# Mutating an antibody Fv against the addiction module toxin RelE

The target, bacterial RelE: MNYDIKTTASFDKEAKRLSKHYVSFKNDYEILLDELSSNPQLGTDLGNGLRKIRMKIASKGKGKSGGARVISFTVIASAQDAVLNLLLIYDKSERSSISKKELEDLLRKNGFI

The starting Fv, numbered sequentially along each chain: VH: QVQLQQSDAELVKPGASVKISCKASGYTRNILLFHWAKQKPEQGLEWIGYIFLQLGLIKYNEKFKGKATLTADKSSSTAYMQLNSLTSEDSAVYFCKRAGFKHWGQGTTLTVSS VL: DIQMTQSPASLSVSVGETVTITCRASENVDKYLAWYQQKQGKSPQLLVYAASKLADGVPSRFSGSGSGTQYSLKINSLQSEDFGSYYCQHSSDDYSTFGGGTRLEIK

Here is the predicted structure of the unmutated complex.
């Protein structure tokens, strides 16, 4: 299975905001992209193609558990190809979780449901 | 498989400019983080800079400020590097690398000769 | 600017030997360090990212280690296909620099 990574507008907006707040963000995000390329099944399975991925933000000093969370959605594009869609990123210190309703709204907003 | 395809080799005169392209195939249009590197014959790799279009960041090695200009086109998934005021010191192979890709572009050979 | 000092500059070794290549940074690079292999006439290929994580498809005889200012790439039980040049690269917030490279020649 060959995986490509895409991001949504919601993800891009929050990623850009976090990159302005945390000096290490760009480097930590680059590492996450390399991790996902090597292991597209990274993180916790939320079911229905959704995963929650922990991302370190080194300038916070809290490791992966205290960094950011990325919500991904996997779409099978062909027998050999899949797309890992990064739907949302959030700072764990700003919010602790994301609701099922918010996840559904993100999927609908991006045309996945 | 997703690949990086760079533009063809260039032979140019001193003082000219050149624009090298690096196109990513596949579905990765949103993540446009490209690094560029220079390698003279029988020499090591030298980092030129990166463009991270998603985050609105462009950074250059101080040595290449004014020499190189990095741009990207999201719709075509293509990164560009323009090199200005070429001299023989700019004769090299230029590589692009995208974040999340193991393999670099194939390289673009630039020859600057009078 | 963070300077990367890579050593040795070259090695001549036999198949089956163990090789260690080192990179020393002038400042802490917090494991934002990658290792690349470049075979003659080819483009570089990622071996290790984040100091110690193997890229997809890289044989387990390769390993990266280190922290702070000191990093190493180790090749256990060298194979004939491992011949080529090796580079470290740091990626800090503002800048990146390659090490000077190590040319690995098989006897």
């Amino acid at each position: 299975m060959n995986y490509d990574i895409k991001t949504t507008a919601s993800f891009d907006k929050e990623a850009k905001r976090l990159s302005k707040h945390y000096v290490s963000f760009k480097n930590d995000y680059e590492i996450l992209l390399d991790e996902l390329s090597s292991n597209p099944q990274l993180g916790t399975d939320l079911g229905n193609g959704l995963r929650k991925i922990r991302m370190k933000i080194a300038s916070k000093g809290k490791g992966k558990s205290g960094g950011a969370r990325v919500i991904s959605f996997t779409v099978i594009a062909s027998a050999q190809d899949a797309v890992l869609n990064l739907l949302l990123i959030y700072d764990k210190s700003e919010r602790s979780s994301i609701s099922k309703k918010e996840l559904e709204d993100l999927l609908r907003k991006n045309g996945f449901i | 498989q997703v690949q990086l395809q760079q533009s063809d080799a260039e032979l140019v005169k001193p003082g000219a400019s050149v624009k090298i392209s690096c196109k990513a195939s596949g579905y990765t249009r949103n993540i446009l983080l490209f690094h560029w590197a220079k390698q003279k014959p029988e020499q090591g790799l030298e980092w030129i800079g990166y463009i991270f279009l998603q985050l609105g960041l462009i950074k250059y090695n101080e040595k290449f400020k004014g020499k190189a200009t990095l741009t990207a086109d999201k719709s075509s998934s293509t990164a560009y590097m323009q090199l200005n005021s070429l001299t023989s010191e700019d004769s090299a192979v230029y590589f692009c690398k995208r974040a999340g890709f193991k393999h670099w572009g194939q390289g673009t050979t630039l020859t600057v000769s009078s | 600017d963070i300077q990367m000092t890579q050593s040795p500059a070259s090695l001549s070794v036999s198949v089956g030997e163990t090789v260690t290549i080192t990179c020393r940074a002038s400042e802490n690079v917090d494991k934002y360090l990658a290792w690349y292999q470049q075979k003659q006439g080819k483009s570089p290929q990622l071996l290790v990212y984040a100091a110690s994580k193997l890229a997809d498809g890289v044989p387990s005889r390769f390993s990266g280690s280190g922290s702070g200012t000191q990093y190493s790439l180790k090749i256990n039980s060298l194979q004939s296909e491992d011949f080529g040049s090796y580079y470290c690269q740091h990626s800090s917030d503002d800048y990146s620099t390659f090490g000077g490279g190590t040319r690995l020649e098989i006897k």

All structures and outcomes here come from computational predictions of the binding interface, not from measurements.

## Round 1: VH Tyr50 to His and VL Tyr32 to Leu

VH Tyr50, in CDR-H2, rests against RelE Lys26. VL Tyr32, in CDR-L1, lies across the target's helical Asn27, Asp28 and Ile31 and hydrogen bonds to Asp28.

The double change is predicted to hurt binding badly, so the starting design remains the baseline. The complex has no reliable modelled arrangement. Leucine cannot supply the hydrogen bond and histidine offers a smaller ring, but either mutation could be responsible.

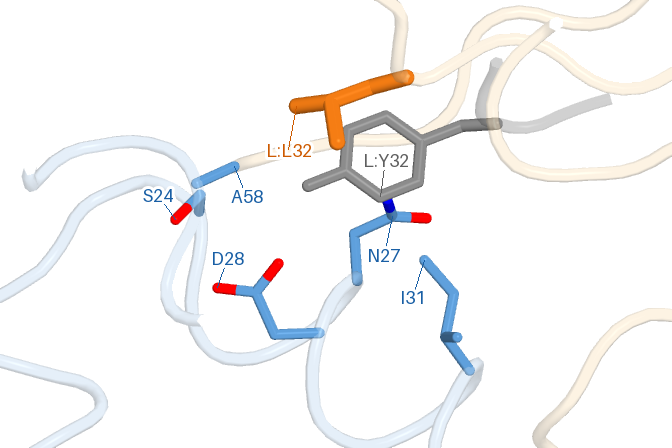
VL Tyr32 to Leu near RelE Asn27, Asp28 and Ile31, with the old side chain in gray, the new one in orange and target residues in blue. Throughout, dashed lines are the polar contacts of just the one model drawn; the text counts only contacts that most of the models share.

## Round 2: VH Ile31 to Trp and VH Phe52 to Tyr

VH Ile31, in CDR-H1, nestles against RelE Ile5, Thr7 and Leu33. VH Phe52, in CDR-H2, leans on the target's Lys26 and Tyr29.

With both mutations, predicted binding is comparable, and the baseline stays. VH Trp31 only grazes RelE Thr7. VH Tyr52 gains a hydrogen bond to RelE Tyr29, while VH Gln54 loses its bonds to that residue and to RelE Asp12. Gains and losses may simply cancel.

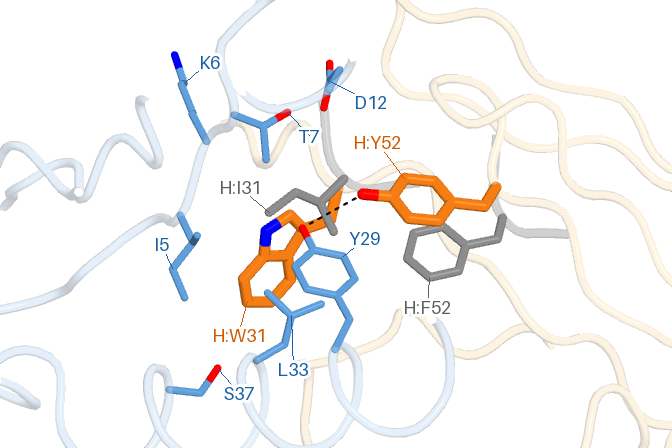
VH Ile31 to Trp and VH Phe52 to Tyr, with RelE Ile5, Thr7, Tyr29 and Leu33.

## Round 3: VH Gln54 to Asn and VH Gly100 to Ala

VH Gln54, in CDR-H2, hydrogen bonds to RelE Asp12 and Tyr29. VH Gly100, in CDR-H3, bonds through its backbone to the target's Asp34 and Ser37.

This binder is a weaker predicted hit than the baseline and is dropped. The Fv shifts on the target: VH Asn54 hardly reaches RelE Asp12, and VH Ala100 sits against RelE Glu30 without the old backbone bonds. The shorter amide, the added methyl group or both could be the cause.

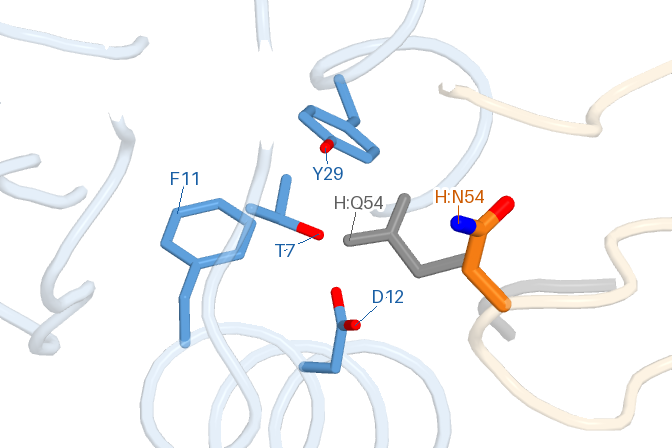
VH Gln54 to Asn, with RelE Thr7, Phe11, Asp12 and Tyr29.

## Round 4: VH Lys97 to Gln

VH Lys97, at the base of CDR-H3, makes only glancing contact with RelE Glu30.

Against the baseline, the Gln variant ranks far lower for predicted binding and is set aside. It yields no dependable placement on the target. So light a contact hardly explains this, though the lysine may offset the glutamate's negative charge or support the loop.

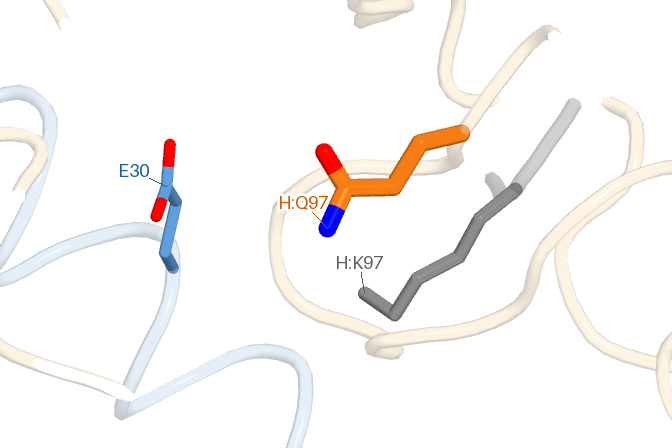
VH Lys97 to Gln beside RelE Glu30.

## Round 5: VH Arg29 to Ser

VH Arg29 sits in CDR-H1 and has no lasting contact with the target.

The change is predicted to help binding, and it becomes the baseline. VH Ser29 hydrogen bonds to the backbone of RelE Ile5, in a strand. Neighboring VH Asn30 moves its packing from RelE Thr7 to Lys6, while VH Phe52 leaves RelE Lys26 and VH Gln54 loses its bond to RelE Asp12. A short hydroxyl side chain probably suits the strand's backbone better than a long, mobile arginine.

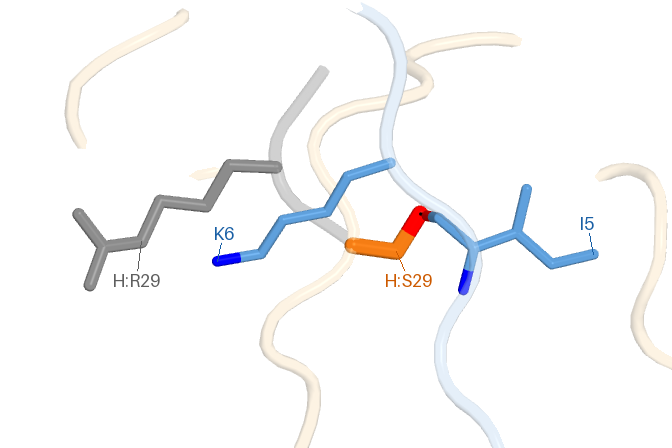
VH Arg29 to Ser beside RelE Ile5 and Lys6.

## Round 6: VH Lys97 to His and VL Ser92 to Asn

VH Lys97 still brushes RelE Glu30, and VL Ser92, in CDR-L3, now just skims RelE Asn27.

If both mutations are made, binding is expected to be much poorer, so neither is kept. The model settles on no trustworthy complex. Like glutamine, a mostly neutral histidine would give up the charge at VH position 97, although the VL mutation may contribute too.

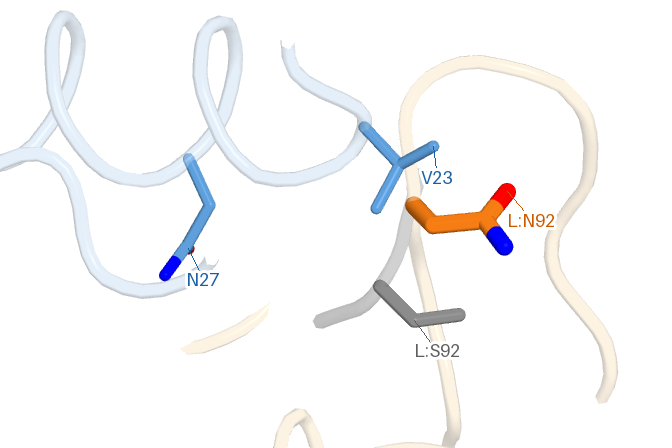
VL Ser92 to Asn near RelE Val23 and Asn27.

## Round 7: VH Gln54 to Glu

In the current baseline, VH Gln54 lies against RelE Asp12 without hydrogen bonding to it.

The Glu binder is a stronger predicted hit and takes over as the baseline. VH Glu54 still touches the aspartate, putting negative charges close together, which would normally be unfavorable. VH Phe52 regains its contact with RelE Lys26, while VH Thr28 loses a backbone bond to RelE Asp4. These contacts do not clearly explain the gain.

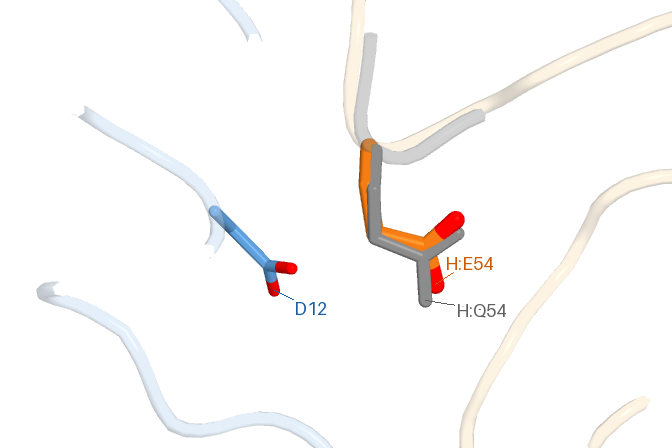
VH Gln54 to Glu beside RelE Asp12.

## Round 8: VH His35 to Tyr

VH His35, at the end of CDR-H1, hydrogen bonds to RelE Glu30.

Compared with the baseline, the Tyr variant ranks lower for predicted binding, and histidine stays. VH Tyr35 bonds to both RelE Glu30 and Lys26, while VH Leu55 trades RelE Phe25 for Ser19. The extra hydrogen bond brings no net benefit, perhaps because the longer side chain crowds this spot.

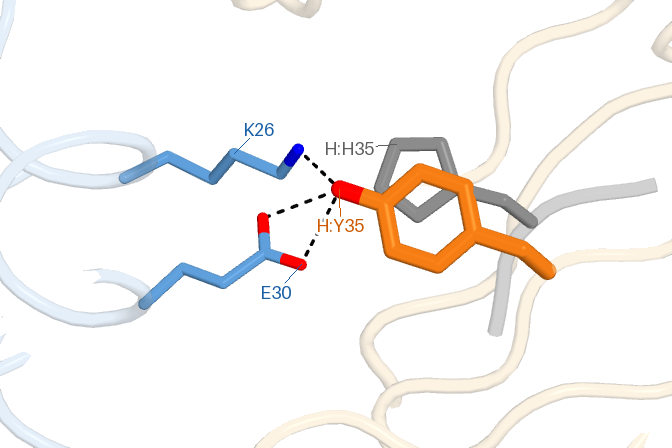
VH His35 to Tyr, with RelE Lys26 and Glu30.

## Round 9: VL Ser52 to Lys

VL Ser52, in CDR-L2, makes no consistent contact with RelE.

The change is neutral for predicted binding and is not carried forward. The lysine finds no steady partner either, and VH Leu33 slips off RelE Lys26. This position probably faces solvent, where an added charge matters little.

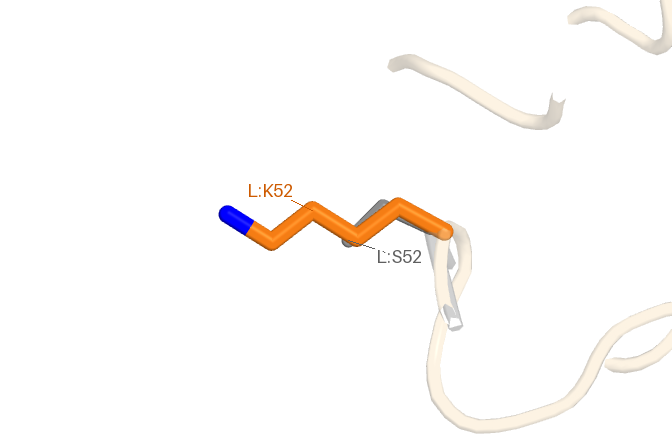
VL Ser52 to Lys, with no target residue near enough to draw.

## Round 10: VH His35 to Arg

The baseline's VH His35 still holds its hydrogen bond to RelE Glu30.

With arginine here, binding is predicted to be far poorer, and the baseline stands. No convincing bound arrangement emerges. Arginine could in principle pair with the glutamate, but this result and the tyrosine one suggest that the site has little room for anything longer than histidine.

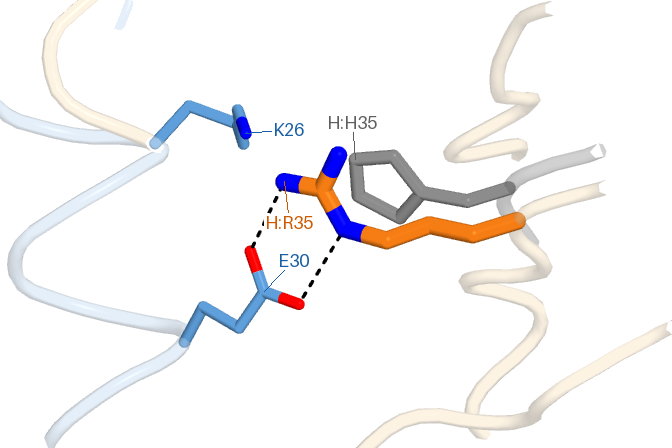
VH His35 to Arg, with RelE Lys26 and Glu30.

## Round 11: VH Glu54 to Gln and VL Lys53 to Ser

VH Glu54 lies against RelE Asp12. VL Lys53, in CDR-L2, forms a salt bridge with RelE Glu35.

This binder is a weaker predicted hit than the baseline, so both mutations are discarded. VH Gln54 keeps touching the aspartate, but VL Ser53 has no stable target contact. VH Phe52 also leaves RelE Lys26, and VL Tyr49 leaves RelE Ile31. Losing the salt bridge plausibly costs something, yet undoing round 7 could account for the drop by itself.

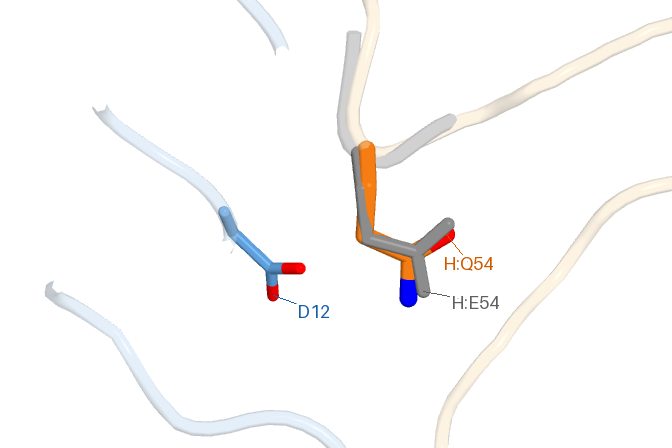
VH Glu54 to Gln beside RelE Asp12.

## Round 12: VH Gly100 to Ala

The backbone of VH Gly100 hydrogen bonds to RelE Ser37.

Set against the baseline, the Ala variant ranks far lower for predicted binding, and glycine is retained. The backbone bond survives and the new methyl group meets RelE Leu33, so lost contacts are not the explanation. The loop may need glycine's flexibility or its close approach to the helix, which would also fit round 3.

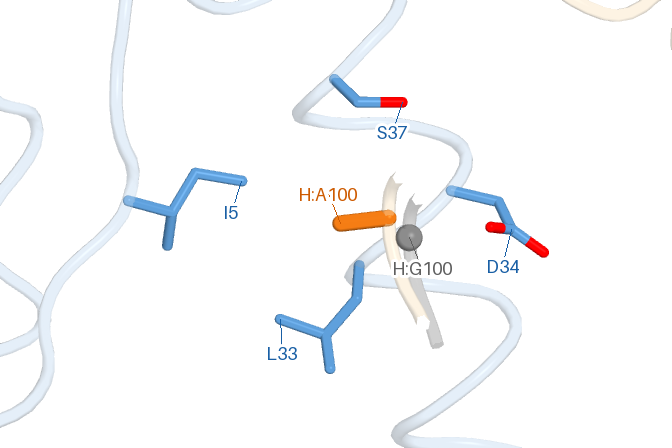
VH Gly100 to Ala, with RelE Leu33, Asp34 and Ser37.

## Round 13: VH Thr28 to Gln and VH Leu33 to Ile

Both residues belong to CDR-H1. VH Thr28 lightly touches RelE Asp4 and Lys6, while VH Leu33 rests on the target's Lys26 and Glu30.

The pair is predicted to hurt binding and is not adopted. VH Gln28 stays as peripheral as the threonine, and VH Ile33 exchanges the leucine's partners for RelE Tyr29. Isoleucine branches closer to the backbone and may fit this helix less well, but neither mutation is tested alone.

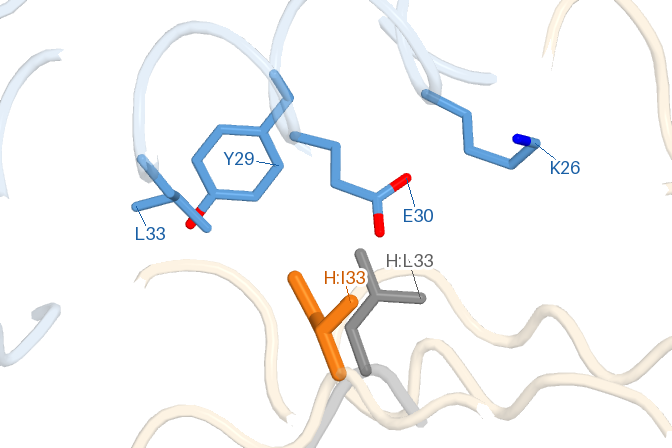
VH Leu33 to Ile, with RelE Lys26, Tyr29, Glu30 and Leu33.

## Round 14: VH Thr28 to Trp

VH Thr28 again starts out just brushing RelE Asp4 and Lys6.

If tryptophan goes in, predicted binding is poorer, so threonine remains. VH Trp28 spreads over the target's Asp4, Ile5, Leu33, Leu36 and Ser37 and hydrogen bonds to the backbone of RelE Tyr3. However, VH Asn30 loses its bond to the backbone of RelE Thr7, and VH Ile31 loses its contact with that residue. The bulky ring seems to win its place by disturbing the rest of the loop.

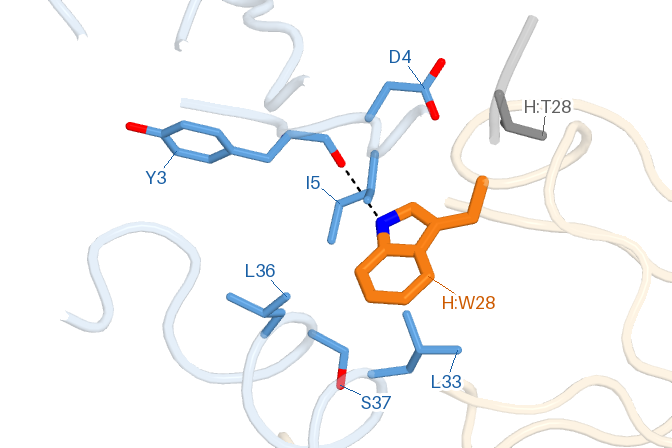
VH Thr28 to Trp among RelE Tyr3, Asp4, Ile5, Leu33, Leu36 and Ser37.

## Round 15: VL Ala50 to Ile

VL Ala50, in CDR-L2, sits against RelE Ile31.

The Ile binder is a much weaker predicted hit, leaving the baseline unchanged. VL Ile50 still touches RelE Ile31, but VL Tyr49 no longer does, and VL Tyr32 stops packing against RelE Asp28. The larger side chain probably acts as a wedge that keeps these tyrosines from seating on the helix.

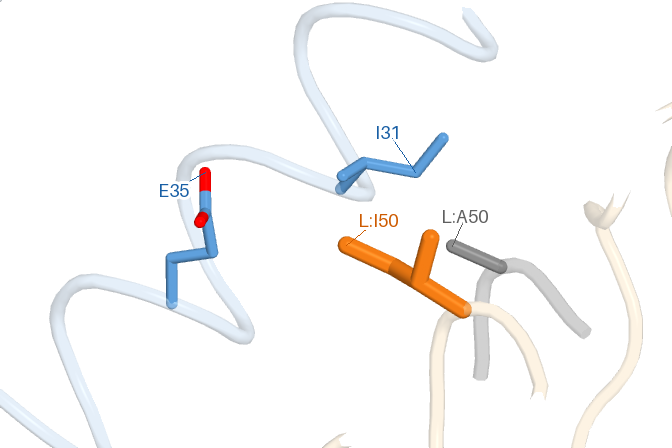
VL Ala50 to Ile, with RelE Ile31 and Glu35.

## Round 16: VH Leu55 to Ser and VL Lys53 to Arg

VH Leu55, in CDR-H2, contacts the target's helical Ala15, Lys16 and Phe25. VL Lys53 pairs with RelE Glu35.

Benchmarked against the baseline, this variant ranks higher for predicted binding, and both mutations are kept. VH Ser55 hydrogen bonds to RelE Ser19, and VL Arg53 preserves the salt bridge despite the positive RelE Lys64 nearby. Framework residue VH Lys74 gains a salt bridge to RelE Asp12, and VL Asp93 touches RelE Val23. A small polar residue may let CDR-H2 settle closer, though the credit cannot be divided between the mutations.

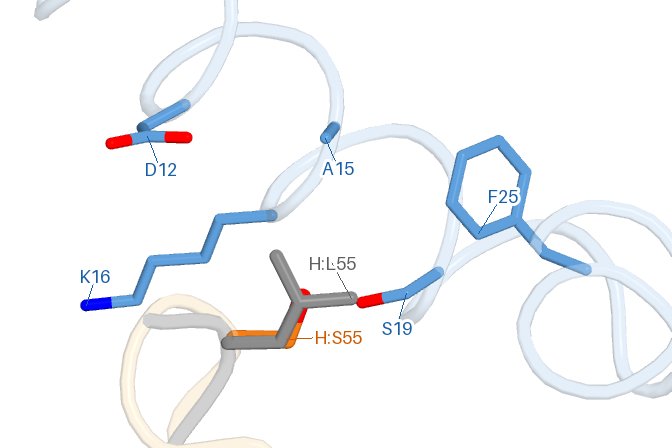
VH Leu55 to Ser, with RelE Asp12, Ala15, Lys16, Ser19 and Phe25.

## The resulting design

The best design carries VH Arg29 to Ser, VH Gln54 to Glu, VH Leu55 to Ser and VL Lys53 to Arg. Its predicted binding ranks far above that of the starting Fv, and its interface is modelled with confidence.

Its sequence: VH: QVQLQQSDAELVKPGASVKISCKASGYTSNILLFHWAKQKPEQGLEWIGYIFLESGLIKYNEKFKGKATLTADKSSSTAYMQLNSLTSEDSAVYFCKRAGFKHWGQGTTLTVSS VL: DIQMTQSPASLSVSVGETVTITCRASENVDKYLAWYQQKQGKSPQLLVYAASRLADGVPSRFSGSGSGTQYSLKINSLQSEDFGSYYCQHSSDDYSTFGGGTRLEIK

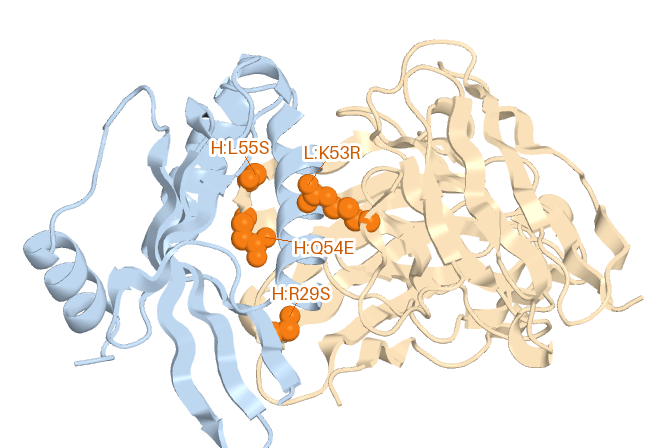
The whole final complex, with RelE in pale blue, the Fv in pale orange and the mutated side chains as orange spheres.

## What RelE wants from a binder

The predictions favor a close fit along the target's helical stretch from Lys26 to Ser38. Aromatic rings at VH Tyr50, VH Phe52, VL Tyr32 and VL Tyr49 cover it, alongside VH Leu33. VH His35 supplies a compact hydrogen bond partner for RelE Glu30, with VH Lys97 best left in place nearby, and a positive residue at VL position 53 meets RelE Glu35. VH Gly100 and VL Ala50 should stay small.

At the target's strand, the models favor serine at VH position 29, although its backbone bond is not a steady feature of the final complex. VH Asn30 bonds to the backbone of RelE Thr7, and VH Ile31 provides hydrophobic packing. Near RelE Asp12 and Ser19, they prefer VH Glu54, for unclear reasons, and VH Ser55, tested only together with VL Arg53.

The main thing to avoid is added bulk at VH positions 28, 35 and 100 or VL position 50, where larger side chains lower predicted binding even when they make new contacts.